User: The target is a secretion system C-terminal sorting domain-containing protein from an unclassified Mangrovimonas, possibly just one domain of it, and the binder is a nanobody.

Target sequence: MENNQIDLAKITYSKFSKELKVKASQGTNLKNVSVYNVLGQRILNKTRLNSNETSLIFSRVENQSYVVVIESSEGVFSKIIALNNL

Starting nanobody: QVQLVESGGGLVQPGRSLRLSCAASGYSISRTVMAWYRQAPGKQRELVASISNDGSTVYADSVKGRFTISRDNGKNTVYLQMNSLKPEDTAVYYCNVLGRDYWGQGTQVTVSS

A model of the two together, with the target as the first chain:
């Protein structure tokens, strides 16, 4: 189970749809969302966004932590999320 | 331009402690995940610890209970408190803005009797 709470955006993951959802506050436009593993390798990237929310298909999740890096109209920020494949 | 400068490494006996510092300049770390990695000779670089701006942390199993990562956003600095050091902790320790290609030059930690 994964529940992320951050001031600028909420990040959630659905095992059923295999979607990583990123929802920013009203007035914040997402520009780029990337997901990194703990070795620093980028495993997902979605660019050229112009909305306060997006989703990425993340179908091969392992029991580990990932880092989500978000570029937005309010700047760049990142957050650790813990996911599992069960 | 972005700079990360590690300090605090050295030669210590097993069971002793060290505190590493990483001072960042040219980039605010206040909204980012910061990480310490280490690399021993002939081995791949591995994550030691990471910390999010909300205080969430991840530790490698080999250092849990002995190492503590912390941050001071006002000083734009990240720390690694390393207690109960073992010879297997010998490595160059690197600070990194996780998800960005910003790395320091590293600081050597050698644990030896």

How does this design sit?

Reply: It lies against a largely hydrophobic patch of target strands and neighbouring loops. The structures and effects described here all come from computation, with no experimental measurement. Numbering is sequential along each chain, without an antibody scheme.

In CDR1, binder Arg31 rests against target Leu8 and Phe77, hydrogen bonds to the backbone of Glu74, and pairs backbone to backbone with Ser78. Binder Val33 contacts target Val67, Ser78, Lys79 and Ile80, and its backbone hydrogen bonds to Ser78. From CDR2, Ser52 and Val58 meet target Ile80. In CDR3, Leu98 touches target Val67, while the Gly99 backbone hydrogen bonds to target Tyr36. Framework residues Leu47 and Tyr37 reach target Val38, the latter through a hydrogen bond to its backbone.

User: Taking this as the parent sequence, what does p.Val33Phe/p.Asp54Asn do? Val33 has those strand contacts, while Asp54 in CDR2 only grazes target Gln5.

Reply: Predicted binding is weaker. The variant has no reliable placement on the target, so its contacts are unknown. Phenylalanine may be too bulky, but the two substitutions cannot be separated here.

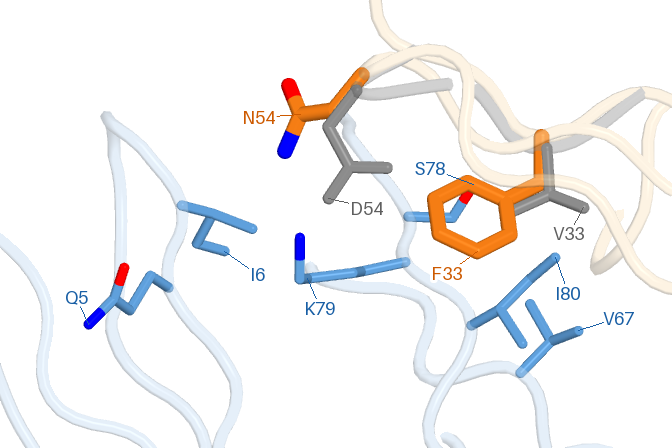
The p.Val33Phe/p.Asp54Asn variant is laid onto the parent pose near target Gln5, Val67 and Ile80, with old side chains gray, new ones orange and target residues blue. Only one of the repeated predictions is pictured each time, with dashes for its possible hydrogen bonds; the text goes by what most predictions agree on, which may be fewer bonds.

User: What about p.Val33Gln, in the same spot beside target Val67 and Ile80?

Reply: It scores below the parent sequence, and its pose is uncertain. A longer, polar side chain probably suits those hydrocarbon neighbours poorly.

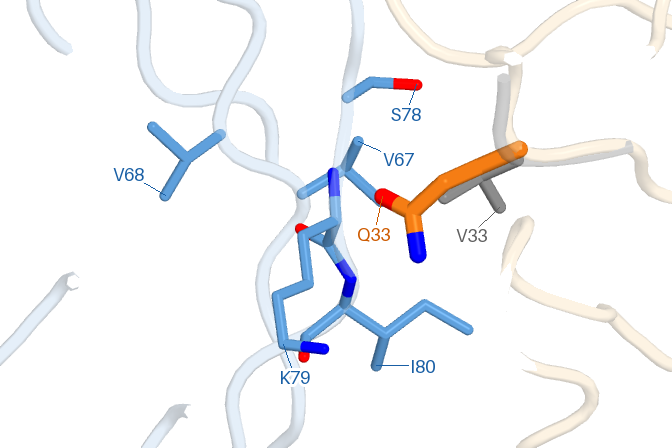
The p.Val33Gln variant is overlaid on the parent pose by target Val67, Ser78 and Ile80.

User: And p.Val33Tyr, where valine lies along target Ser78 to Ile80?

Reply: That is predicted to weaken binding, again without a dependable pose. A large ring could push the chains apart where the binder's backbone needs to reach target Ser78.

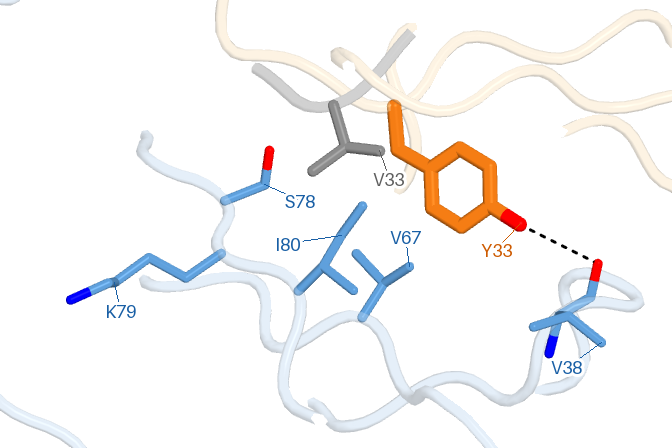
A close-up shows p.Val33Tyr with target Val38, Val67 and Ile80.

User: How does p.Asp54Thr/p.Leu98Glu fare? Asp54 brushes target Gln5, and Leu98 leans on target Val67.

Reply: It is a predicted loss, with no trustworthy contacts to inspect. Putting a charge against target Val67 is a plausible cost, though the threonine may contribute.

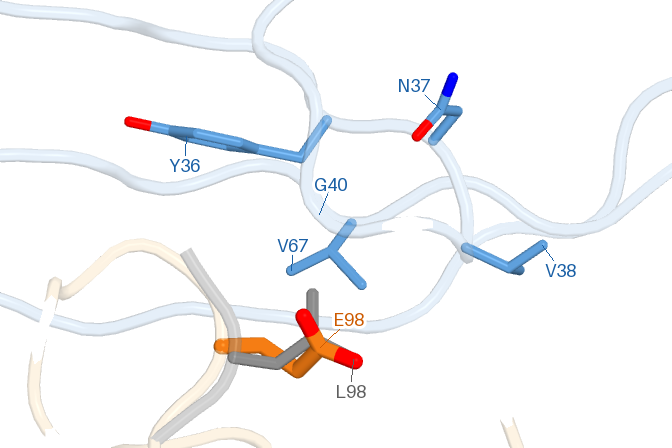
The p.Leu98Glu substitution is overlaid on the parent pose near target Tyr36 and Val67.

User: Binder Ser52 sits against target Ile80. What happens with p.Ser52Leu?

Reply: The variant scores below the parent sequence and cannot be placed with confidence. Leucine is a natural chemical partner for isoleucine, so the trouble may be limited room or the missing hydroxyl.

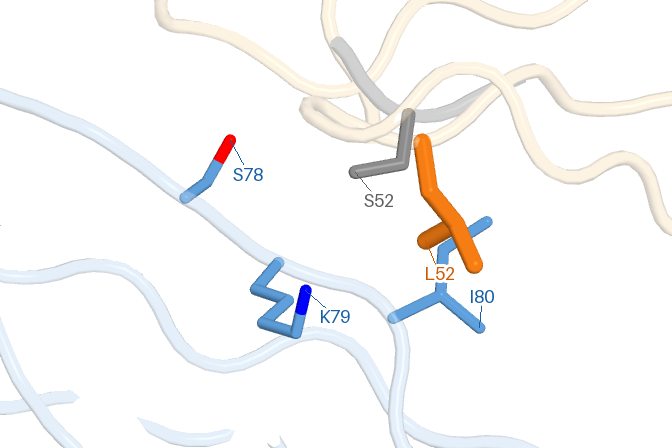
The p.Ser52Leu variant is laid onto the parent pose beside target Lys79 and Ile80.

User: What of p.Thr32Ile/p.Ile51Met? Thr32 in CDR1 has only a glancing contact with target Ser78, as Ile51 in CDR2 has with target Ile80.

Reply: Predicted binding is about the same, and the parent sequence stays. The pose is too uncertain to show whether both substitutions are neutral or offset each other.

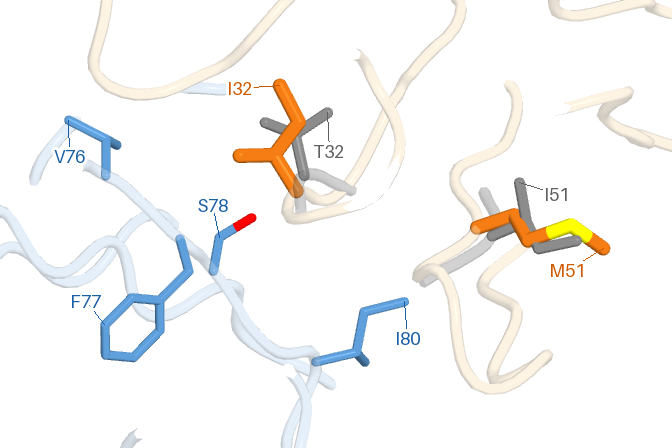
Target Val76, Ser78 and Ile80 are drawn with p.Thr32Ile/p.Ile51Met.

User: Does p.Val33Ile, adding one carbon between target Val67 and Ile80, make a difference?

Reply: It is predicted to weaken binding, and no reliable pose emerges. Isoleucine keeps valine's branching and hydrophobicity, which suggests a tight size limit here.

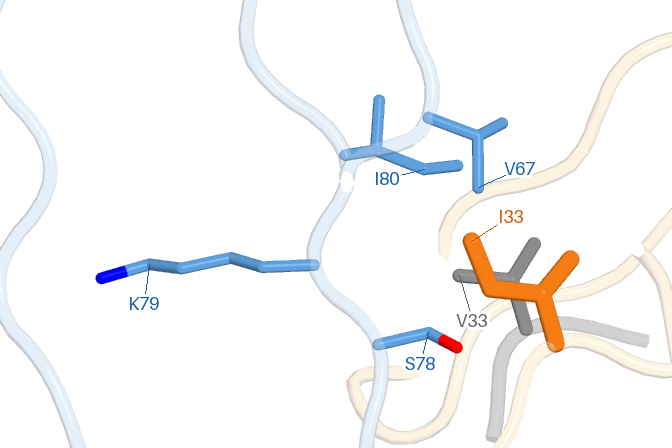
The p.Val33Ile substitution appears among target Val67, Ser78, Lys79 and Ile80.

User: And p.Val33Ile/p.Ser50Ala, which also changes a CDR2 serine that just skims target Ile80?

Reply: This also scores below the parent sequence, with its placement unresolved. The isoleucine is unfavourable alone, and the alanine does not rescue it.

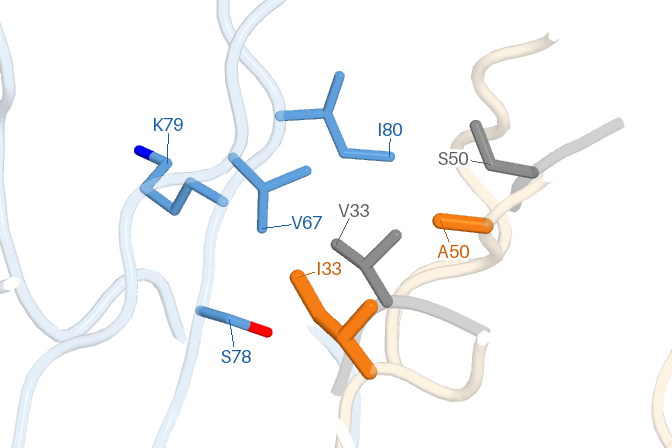
A close-up shows p.Val33Ile/p.Ser50Ala near target Val67 and Ile80.

User: What about p.Tyr27Asp/p.Ser52Tyr? Tyr27 in CDR1 lightly touches target Val76, and Ser52 adjoins target Ile80.

Reply: Predicted binding is weaker, and the contacts cannot be trusted. As with leucine, bulk at binder position 52 could be responsible, but the aspartate's share is unknown.

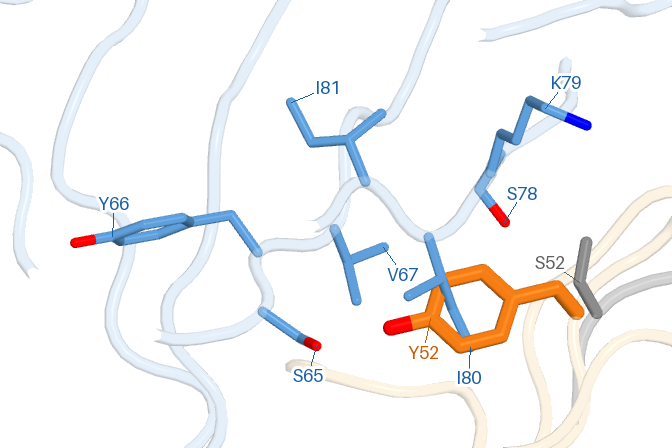
The p.Ser52Tyr substitution is overlaid on the parent pose near target Ser65, Val67 and Ile80.

User: What does p.Val33Phe do alone, at the contact with target Val67 and Ser78 to Ile80?

Reply: It gives a predicted loss and an uncertain pose, so the earlier pair's result does not require p.Asp54Asn. Every replacement for Val33 has been larger and scored lower, consistent with a snug site.

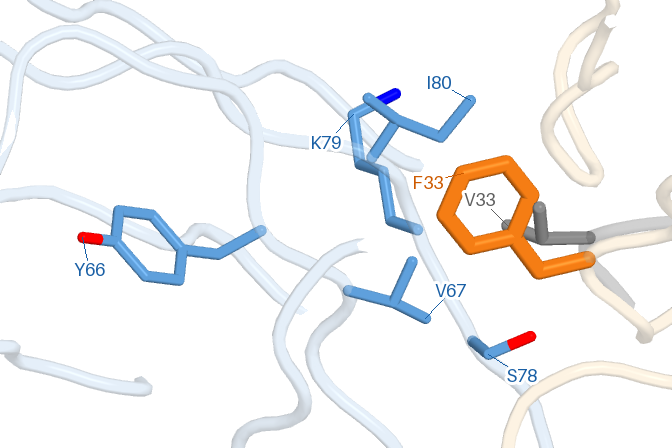
The p.Val33Phe variant is laid onto the parent pose by target Val67, Ser78 and Ile80.

User: Ser56 in CDR2 hardly reaches target Ile80. How does p.Ser56Ala compare?

Reply: Predicted binding is much stronger, and this variant becomes the parent sequence. Ala56 now nestles against target Ile80. Removing the hydroxyl probably lets a small nonpolar group settle there without the cost of stripping water from a polar one.

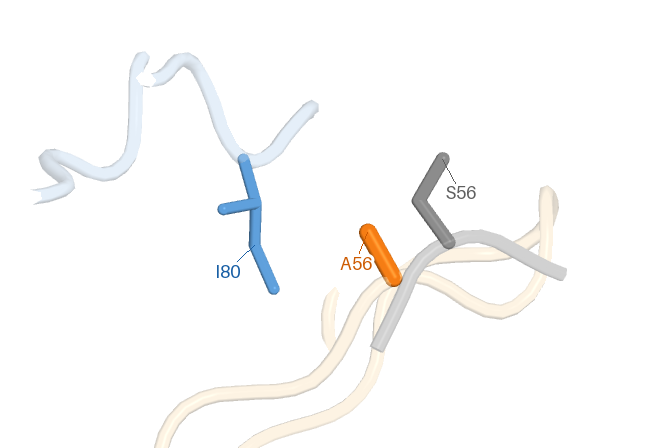
The p.Ser56Ala substitution is shown beside target Ile80.

User: On that background, what does p.Arg31Val/p.Thr32Ser do? Arg31 contacts target Leu8, Phe77, Glu74 and Ser78, while Thr32 grazes target Val76 to Ser78.

Reply: It scores far below the parent sequence and has no dependable pose. Valine may be too short to reach target Leu8, and serine gives up a methyl group near target Val76. Either or both could matter.

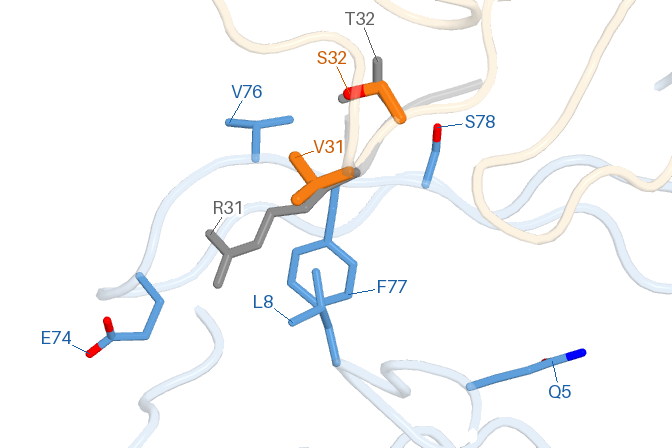
Target Leu8, Glu74, Val76 and Phe77 are drawn with p.Arg31Val/p.Thr32Ser.

User: What about p.Leu98Phe/p.Arg100Leu in CDR3? In the current parent sequence, Leu98 touches target Tyr36 and Val67, and Arg100 lies against target Val76.

Reply: It brings a large predicted gain, and both substitutions are carried forward. Phe98 keeps leucine's partners and adds target Gly40, while Leu100 holds the contact with target Val76. Elsewhere, binder Thr32 settles against that valine, and binder Ser52 gains a hydrogen bond to the backbone of target Ile80. The ring likely covers more of the patch, and leucine offers a nonpolar neighbour without a charge, but neither is tested alone.

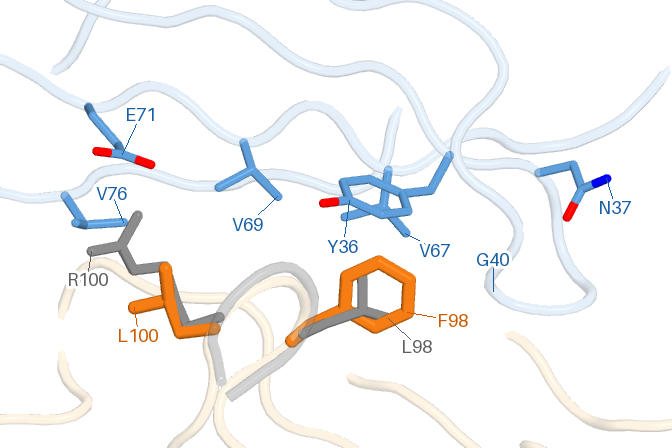
A close-up shows p.Leu98Phe/p.Arg100Leu with target Tyr36, Gly40, Val67 and Val76.

User: And p.Thr32Val/p.Val58Ile? Thr32 now rests on target Val76, and Val58 on target Val38 and Ile80.

Reply: The pair is predicted to strengthen binding and joins the parent sequence. Val32 stays on target Val76, Ile58 extends its contacts to target Ser65, and binder Phe98 now also reaches target Val69. Exchanging a hydroxyl for a methyl and lengthening a hydrophobic side chain may both improve the fit. The credit cannot be divided, particularly as the earlier variant containing Ile32 scores about level with its parent.

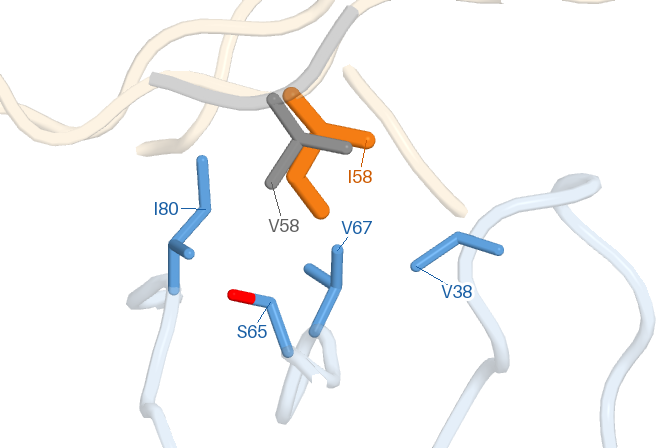
The p.Val58Ile substitution is shown with target Val38, Ser65 and Ile80.

User: How does p.Ser50Leu/p.Phe98Ile do? Ser50 brushes target Ile80, and Phe98 spans target Tyr36, Gly40, Val67 and Val69.

Reply: Predicted binding is much weaker. Leu50 meets target Val38, but Ile98 retains only target Tyr36 and Val67. Binder Leu47 loses target Leu39, Ala56 loses target Ile80, and Ser52 loses its hydrogen bond. Binder Arg31 and Val32 gain contact with target Phe77, and Tyr37 hydrogen bonds to the backbone of target Val38, without making up the difference. Losing the ring, crowding near CDR2, or both may shift the interface.

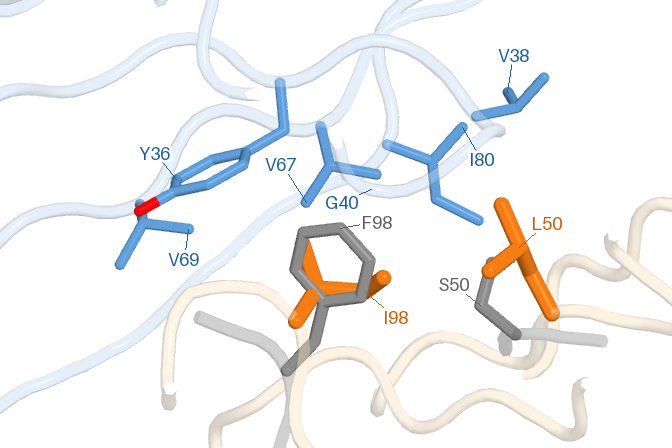
Target Tyr36, Val38, Val67 and Ile80 are drawn with p.Ser50Leu/p.Phe98Ile.

User: What about p.Arg31Leu? In this parent sequence, Arg31 contacts target Leu8 and pairs with the backbone of target Ser78.

Reply: Predicted binding is essentially unchanged, so arginine stays. Leu31 preserves both interactions, and binder Asn53 gains a hydrogen bond to target Gln5. The charge therefore seems dispensable here, with hydrocarbon reach and backbone pairing apparently sufficient.

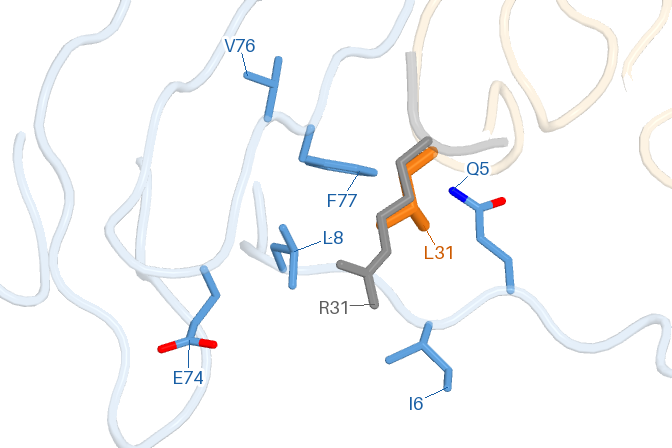
The p.Arg31Leu substitution appears near target Gln5, Leu8 and Phe77.

User: Which design comes out best overall?

Reply: The one carrying p.Thr32Val/p.Ser56Ala/p.Val58Ile/p.Leu98Phe/p.Arg100Leu. It scores far above the start, with a confidently modelled interface.

Final nanobody: QVQLVESGGGLVQPGRSLRLSCAASGYSISRVVMAWYRQAPGKQRELVASISNDGATIYADSVKGRFTISRDNGKNTVYLQMNSLKPEDTAVYYCNVFGLDYWGQGTQVTVSS

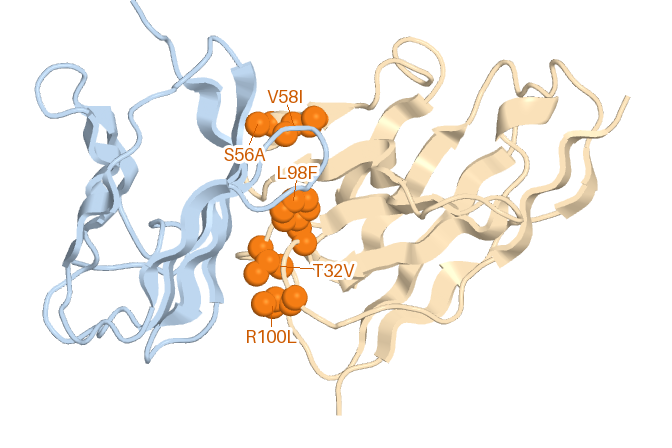
The whole final complex shows the target in pale blue and the binder in pale orange, with side chains that differ from the start as orange spheres.

User: What does this target want from a binder?

Reply: The predictions favour closely fitted nonpolar side chains around hydrogen bonds to the target's Ser78 to Ile80 strand. Binder positions 31 and 33 anchor that strand through their backbones. Position 33 prefers valine to every replacement tried, while position 31 accepts arginine or leucine against target Leu8.

Around target Ile80, the favoured binder residues are serine at 52 for its hydrogen bond, alanine at 56 and isoleucine at 58. Alanine is the only gain traced to a single substitution. Binder Phe98 covers target Tyr36, Gly40, Val67 and Val69, binder Val32 and Leu100 meet target Val76, and framework Leu47 rests on target Leu39.

The predictions argue against extra bulk at binder positions 33 and 52. Less certainly, because they come only in pairs, they disfavour glutamate or isoleucine at 98, leucine at 50, and shortening 31 and 32 together. Hydrophobicity appears to help only where the side chain fits the available space.